# Side-chain swaps in a minibinder against ribonuclease VapC

Target, ribonuclease VapC from a Dehalococcoidia bacterium: MKYLLDTVTLSDPFAPRPNEGVAAWVASQPDDLLCTSVICLGEIRRGLAALGPGSKRSRIERWLADATAGLLEMPILPLTIEVAERWGSMIGLLERTGRRPQLIDSLIAATALVHGLTVVTRNTRDFESCGVVTLNPWT

Starting binder, 82 residues: SEDEEEKERIYRDSLKFLESQIKKFLDENGNGKNPEAVERFKHSMKKYILIVAGSSGLFTEEEQEEIFQEFKRRFRRIKGER

Structure prediction before any mutation:
Amino acid sequence: MKYLLDTVTLSDPFAPRPNEGVAAWVASQPDDLLCTSVICLGEIRRGLAALGPGSKRSRIERWLADATAGLLEMPILPLTIEVAERWGSMIGLLERTGRRPQLIDSLIAATALVHGLTVVTRNTRDFESCGVVTLNPWT
Amino acid sequence: SEDEEEKERIYRDSLKFLESQIKKFLDENGNGKNPEAVERFKHSMKKYILIVAGSSGLFTEEEQEEIFQEFKRRFRRIKGER
């Protein structure tokens, strides 16, 4: 594993206009280099609450069901004790300096730090204070 | 219908993108002289079709395979023109 896909990267195929460059980047990676976080699944589920009935909702629900059943080829990393401790240390230090990263992004960053991963994201600025390496496939 | 229009758009846009990727690959990889690089490229483009056409919900598995066959025909044609 090398790359942790954030929520926006993971969910781009379901966007009204999927980004061709992001799809091509993901397609070009060996299957064993990609993973995501359980937090990203939670965010996708939260987004479903805003969708009306339709084929898009059904496809995302099916994808989430497959992920929960362990049927996806891409590993889905849990929030372990080690991740929680790394996250707490990171947040405590940042708060001492007056910095307040968003909770979700900081949990993703802590997961990436524990596993030595690069966060693949559109929003690299959201991760700047967390000390994680980022890659933006939209560029 | 809206679904038929969207399906046609995805088909056209995907093949346009795939052709651009064929030209880029051939330029960067000695006109496809390395068979292993060609097979990796074809595999990646098959995954691209799955991501874009498959995730839309508008293409059956057979129709996704048809897009891949069209990609392979265009790959041979463009390589042969060089």

The target site centred on a helical stretch from E20 to A27, rich in small side chains. Around it lay target P13, F14 and P18 and the charged D31, R59 and E73. In the starting design, binder F17 in helix 1 and Y48 and I51 in helix 2 covered the central stretch. Binder K47 engaged target D31, while binder S55 and S56 hydrogen-bonded to target R59 through their backbones.

All structures and effects described here came from a prediction model, and binding was never measured. Each variant was built on the current lead and compared with it.

## V52→I

Swapping V52→I in binder helix 2 improved predicted binding. Valine had only grazed target A23, whereas isoleucine packed against it. The extra carbon probably filled space beside the small alanine. This variant became the current lead.

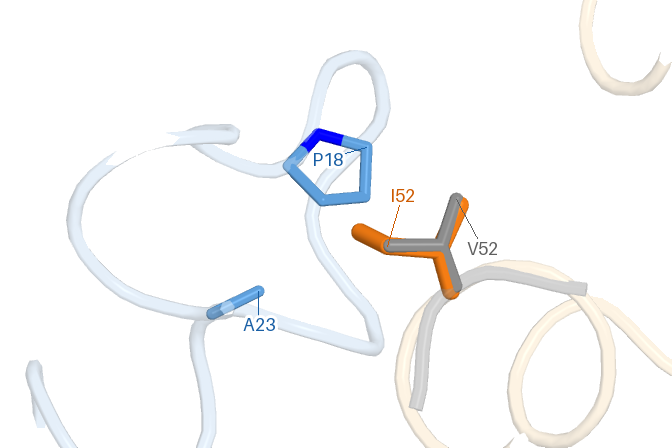
Binder V52→I near target P18 and A23, with the old side chain gray, the new one orange and target residues blue. The close-ups each come from a single predicted structure, whose polar contacts are dashed; the text counts only contacts that most of the models share.

## R9→D, F17→Y and G57→H

Together, R9→D and F17→Y in helix 1 and G57→H in the loop after helix 2 caused a large predicted loss. In the lead, binder F17 rested on target E20 and A24, while R9 and G57 only brushed target P16 and R59, respectively. The variant could not be placed reliably on the target, and no single swap could be blamed.

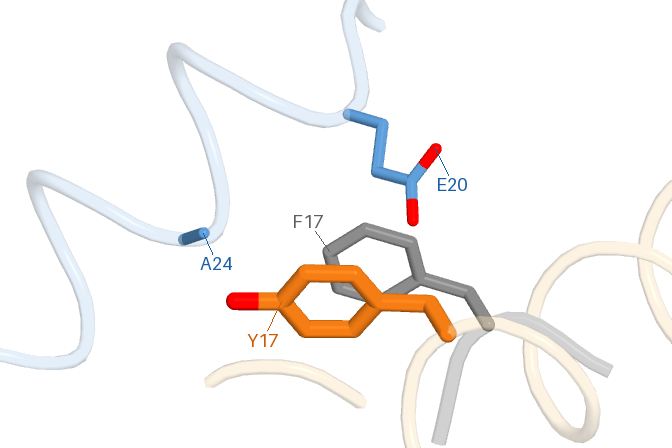
Binder F17→Y with target E20 and A24.

## S55→L

The S55→L variant was a much poorer predicted binder. Binder S55, in helix 2, had touched target P13 and hydrogen-bonded to its backbone, while its own backbone bonded to target R59. Leucine kept the P13 contact and reached target W63, but the hydrogen bonds disappeared. The larger side chain may have been too bulky for this end of the helix to sit well.

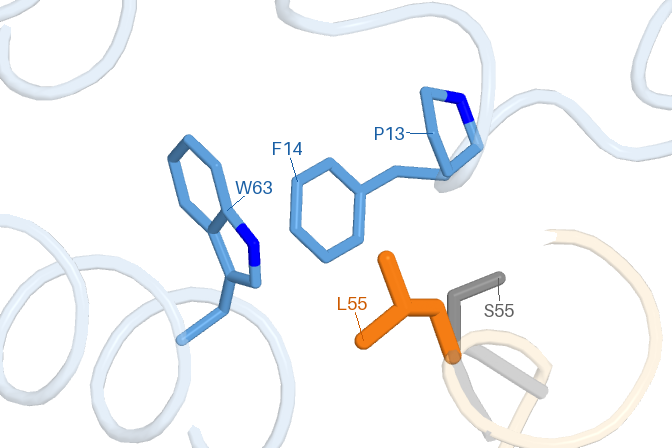
Binder S55→L among target P13, F14 and W63.

## I52→E

With I52→E, the modelled interface deteriorated sharply. Binder I52 had lain against target A23, and the glutamate variant yielded no dependable complex. A carboxylate is costly to bury against an alanine methyl group, which plausibly explained the result.

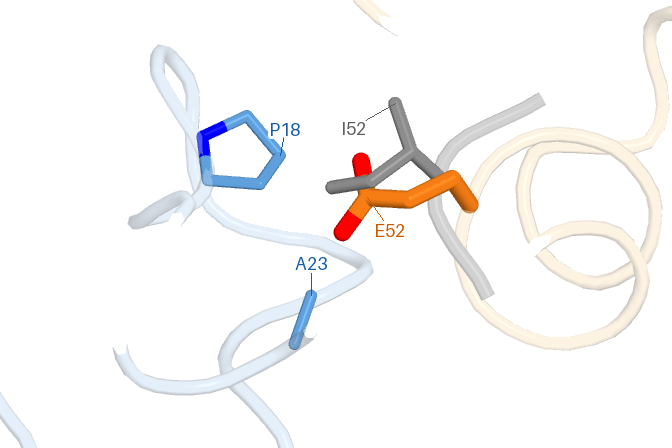
Binder I52→E near target P18 and A23.

## L18→M

The L18→M swap in binder helix 1 reduced predicted binding. Neither side chain made consistent contact with the target, so the interface contacts did not explain the loss.

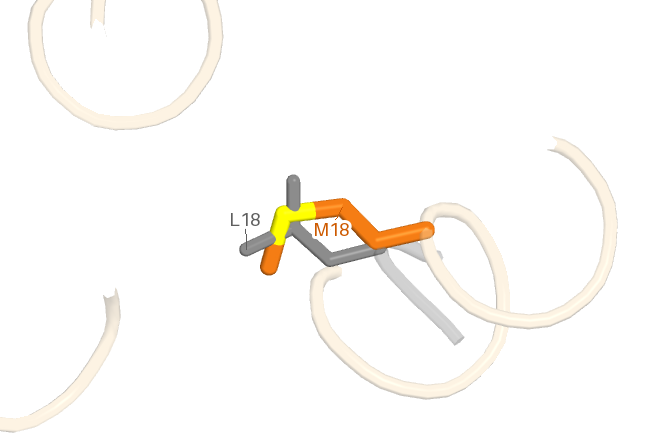
Binder L18→M, with no target residue close enough to be drawn.

## N34→D, L50→R and S56→N

Combining N34→D, L50→R and S56→N gave a predicted gain. Binder loop position 34 stayed out of steady contact. R50, in helix 2, came just within reach of target E73, which leucine had not engaged. Loop residue N56 kept the backbone hydrogen bond to target R59 and added contact with target F14.

Elsewhere, binder D3 gained a hydrogen bond to target S55 and a salt bridge to R59, and binder R9 bonded to the target P16 backbone. Binder I51 lost contact with target P13, and binder S55 lost its hydrogen bonds to target P13 and R59, which were evidently dispensable here. The gain could not be divided among the swaps, and all three entered the current lead.

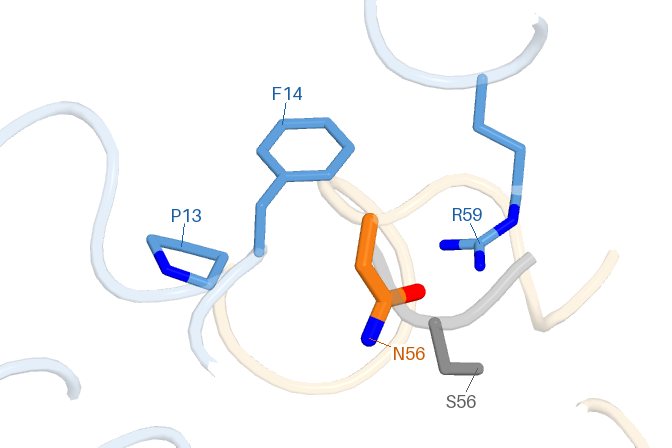
Binder S56→N with target P13, F14 and R59.

## E6→Y

Predicted binding was reduced by E6→Y in helix 1. In the lead, binder E6 formed a salt bridge with target R59. Tyrosine instead lay against target P16 and hydrogen-bonded to the A15 backbone. These contacts apparently did not make up for the lost charge pair.

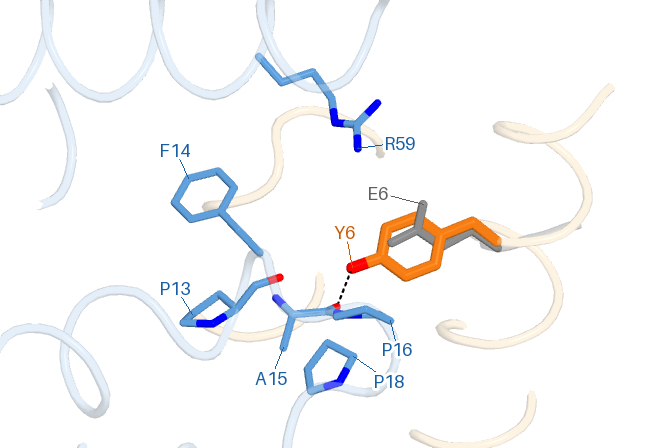
Binder E6→Y with target P13, F14, A15, P16, P18 and R59.

## I51→T

The I51→T swap in helix 2 produced a large predicted loss. Binder I51 had spanned target A23, V26 and A27, but threonine reached only A23. Binder N56 picked up contact with target P13. The shorter, more polar side chain probably left a central hydrophobic patch poorly covered.

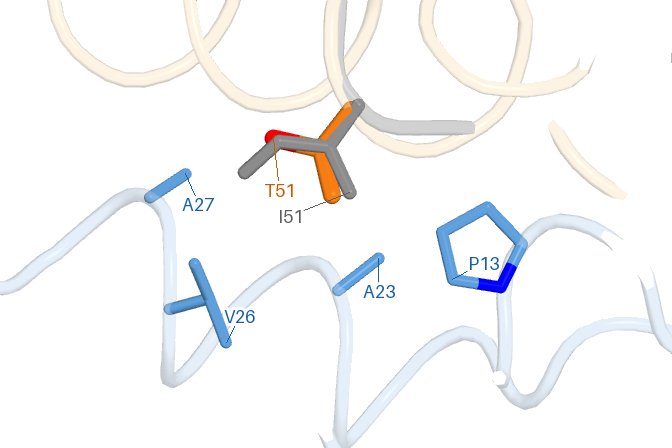
Binder I51→T facing target P13, A23, V26 and A27.

## E6→W, R9→F and D13→Y

Introducing E6→W, R9→F and D13→Y along helix 1 made a far poorer predicted binder, whose position on the target was uncertain. The swaps removed the side chains behind binder E6's salt bridge to target R59 and binder R9's hydrogen bond to the P16 backbone. They also removed binder D13, which had sat near the like-charged target E20. Any relief of that repulsion was apparently outweighed, though the individual effects were not separable.

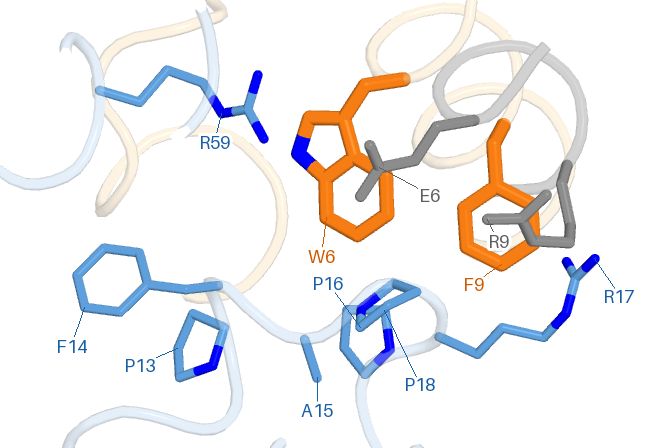
Binder E6→W and R9→F beside target residues P13 to P18 and R59.

## S14→N

After S14→N in helix 1, predicted binding was greatly reduced. Binder S14 had made marginal contact with target E20, and asparagine made no steady target contact. Binder F17 also lost touch with target G21. The larger residue may have disturbed the seating of helix 1, but these small changes did not fully explain so large a loss.

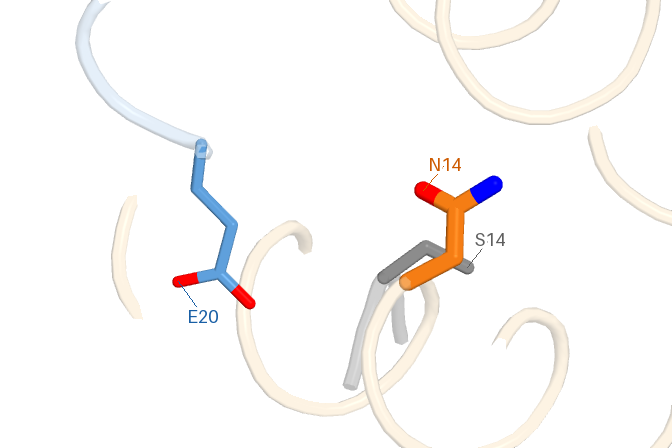
Binder S14→N near target E20.

## F17→Y

On its own, F17→Y made the modelled interface deteriorate markedly. Binder F17 had covered target E20, G21 and A24, whereas tyrosine retained only A24. Binder D3 lost its links to target S55 and R59, and binder R9 its bond to target P16. New interactions joined binder E6 to target R17, binder S44 to the target A27 backbone, and the binder S55 backbone to target R59. This rearrangement suggested that the added hydroxyl did not fit the close approach to the target helix.

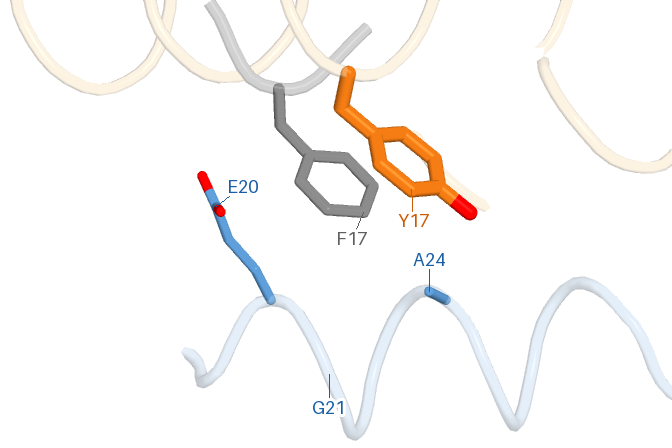
Binder F17→Y against target E20, G21 and A24.

## F17→I

The F17→I swap also brought a large predicted loss, and the model could not settle on a binding arrangement. Isoleucine is hydrophobic but branched and shorter than phenylalanine. Together with the tyrosine result, this implied that the surface at target E20, G21 and A24 suited a flat, unsubstituted ring.

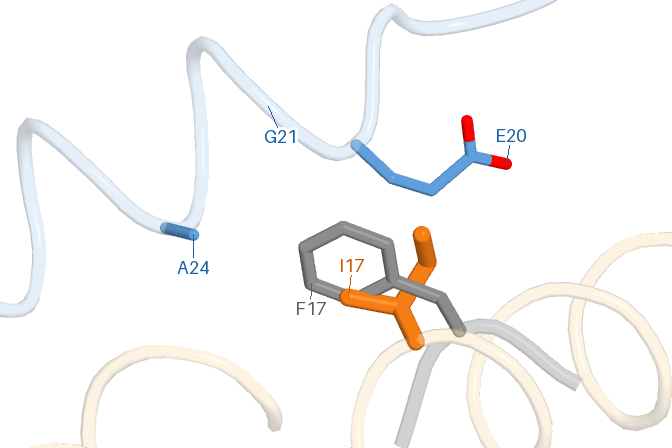
Binder F17→I against target E20, G21 and A24.

## Y48→F

The Y48→F variant was a better predicted binder. Both rings at this helix 2 position contacted target E20, A23 and A24, so the contacts alone did not account for the gain. Tyrosine had shown no hydrogen bond to the target, and removing its hydroxyl may have avoided burying an unpaired polar group. The variant became the current lead.

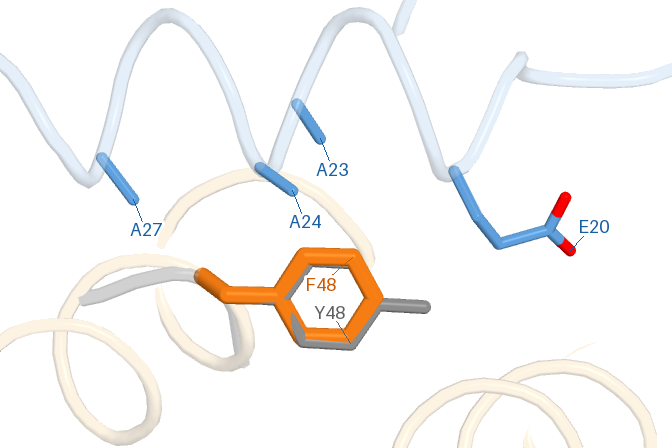
Binder Y48→F with target E20, A23, A24 and A27.

## D3→E, I51→Y and S55→K

Predicted binding fell steeply when D3→E, I51→Y and S55→K were combined. Binder E3 preserved aspartate's interactions with target S55 and R59, and binder K55 still touched target P13. Binder Y51 kept target A23 and V26, lost A27, and reached P13 and the T9 backbone, with which it formed a hydrogen bond.

Binder E6 lost its salt bridge to target R59, and binder F17 its contact with target G21. Added bulk on helix 2 may have shifted the binder, but no swap was isolated.

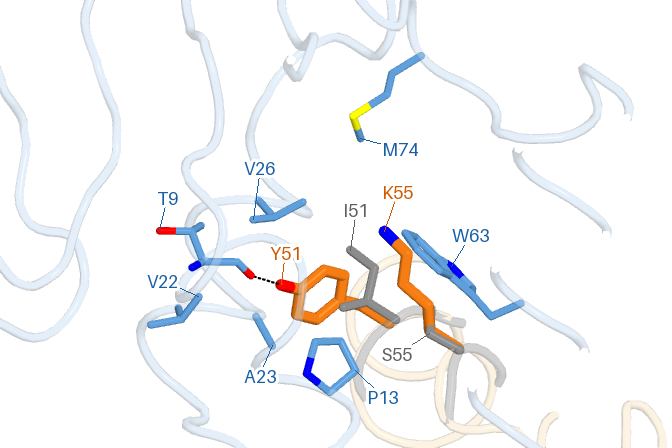
Binder I51→Y and S55→K with target T9, P13, V22, A23, V26, W63 and M74.

## D34→N, R50→L and I52→V

Restoring three starting residues with D34→N, R50→L and I52→V reduced predicted binding. In the lead, binder R50 now formed a salt bridge with target E73, and I52 contacted target P18, E20 and A23. Leucine lost the salt bridge, valine only skimmed A23, and binder position 34 again had no steady contact. The result agreed with the earlier gain from isoleucine, but did not establish how much R50 or D34 contributed.

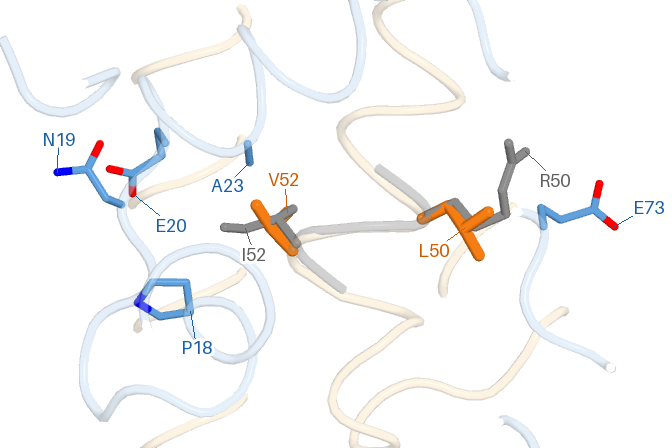
Binder I52→V and R50→L with target P18, N19, E20, A23 and E73.

## D3→A, K47→E and L58→F

A large predicted loss followed D3→A, K47→E and L58→F, and no reliable complex emerged. In the lead, binder K47 in helix 2 lay against target A27, hydrogen-bonded to the A27 and Q29 backbones, and formed a salt bridge with D31. Glutamate would put a negative charge beside that aspartate. Alanine could not reproduce binder D3's bonds to target S55 and R59, and phenylalanine enlarged binder L58, a loop residue resting on R59. Any of these changes could have contributed.

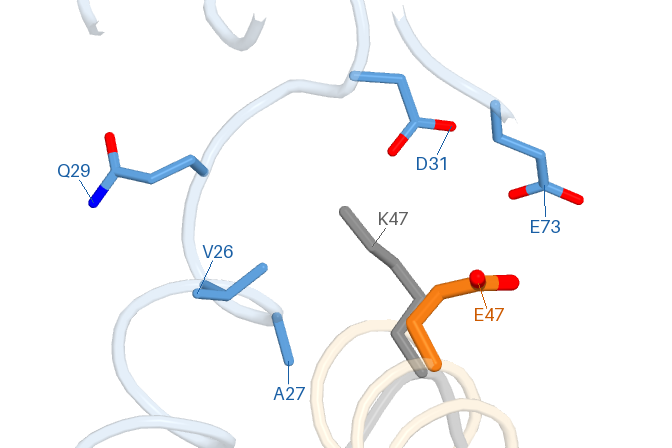
Binder K47→E, with the variant laid onto the earlier design's pose, near target V26, A27, Q29, D31 and E73.

## R9→I, D13→E and K47→L

The variant carrying R9→I, D13→E and K47→L was a much poorer predicted binder and had no well-defined placement. Binder R9 had only lightly touched target P16 in this lead, and E13 retained the negative charge that had sat near target E20. Leucine at binder position 47 could offer neither hydrogen bonds nor a charge partner for target D31. Loss of the lysine was a plausible cause, although it was never tested alone.

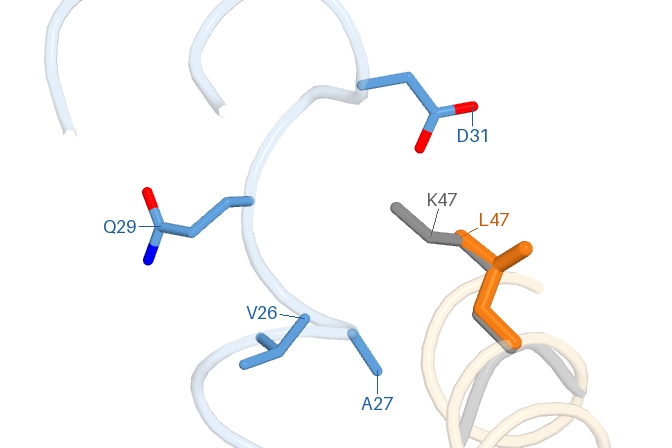
Binder K47→L, with the variant laid onto the earlier design's pose, near target V26, A27, Q29 and D31.

## S44→F

Predicted binding was essentially unchanged by S44→F in helix 2. Binder S44 had only grazed target A27 and S28, while phenylalanine packed against both and against A24. Binder N56 gained contact with target P13 and a hydrogen bond to its backbone, but binder F17 lost target G21. The gains and the loss may have offset one another, and the swap was not carried forward.

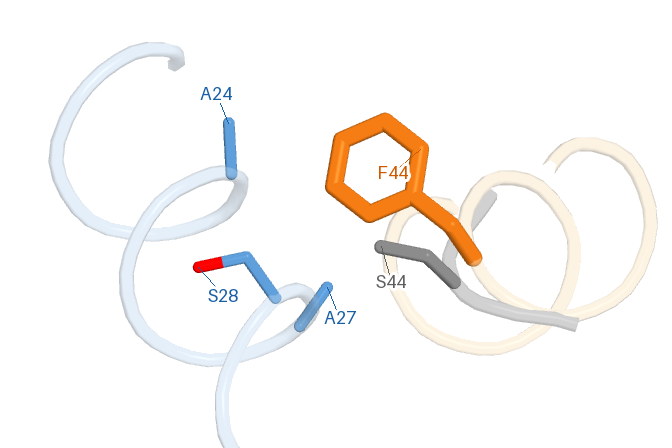
Binder S44→F over target A24, A27 and S28.

## D3→E, S44→D and R50→Q

With D3→E, S44→D and R50→Q, the modelled interface deteriorated severely, leaving the binder's position unresolved. Glutamine removed the charge that had paired binder R50 with target E73, and D44 introduced a carboxylate where serine had brushed target A27 and S28. Binder E3 had preserved D3's links to target S55 and R59 in an earlier variant, but that variant was also a much poorer predicted binder. None of the three swaps could therefore be singled out or cleared.

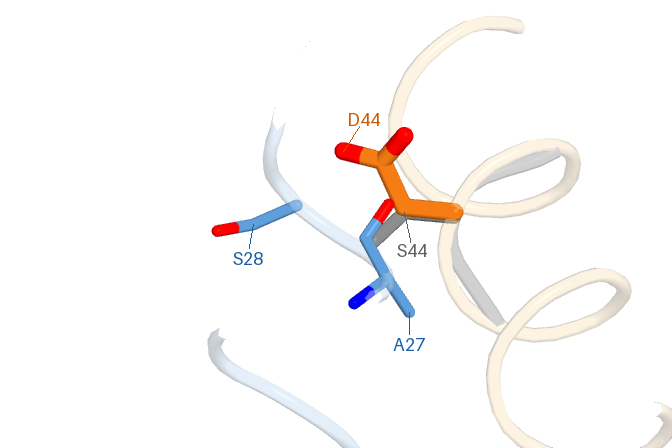
Binder S44→D, with the variant laid onto the earlier design's pose, near target A27 and S28.

## Final design

The best design was the lead obtained with Y48→F, which also carried V52→I, N34→D, L50→R and S56→N. It was a far better predicted binder than the starting design, and its interface was modelled with confidence.

Final sequence: SEDEEEKERIYRDSLKFLESQIKKFLDENGNGKDPEAVERFKHSMKKFIRIIAGSNGLFTEEEQEEIFQEFKRRFRRIKGER

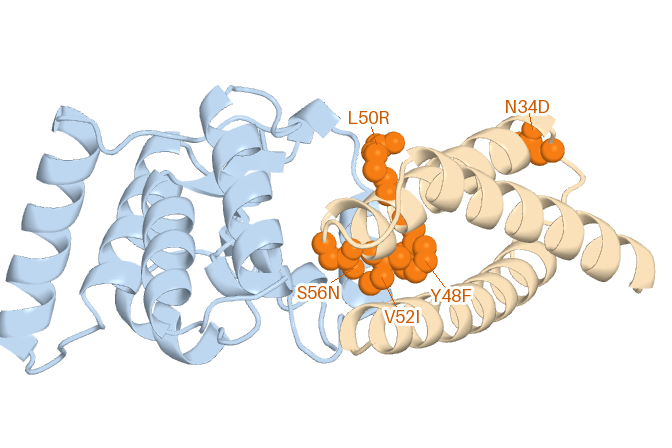
The whole final complex, with the target pale blue, the binder pale orange and side chains that differ from the start as orange spheres.

## What this target wants from a binder

The predictions favored closely fitted nonpolar side chains over the target helix from E20 to A27. Binder F17, F48, I51 and I52 formed this core. Phenylalanine was preferred to tyrosine at both aromatic positions and to isoleucine at 17. Isoleucine was preferred to threonine at 51 and to valine or glutamate at 52.

Around the core, the favored design paired opposite charges: binder D3 and E6 with target R59, binder K47 with target D31, and binder R50 with target E73. Only E6 was tested alone, so support for the others was less direct. Binder N56 and L58 added contacts at target F14 and R59, respectively.

The predictions argued against adding hydroxyls or charge to the core, and against enlarging the serines at binder positions 14 and 55. They also favored keeping binder L18, although it made no steady target contact. Extra contact was not sufficient in itself, since phenylalanine at binder position 44 touched more of the target without a predicted gain.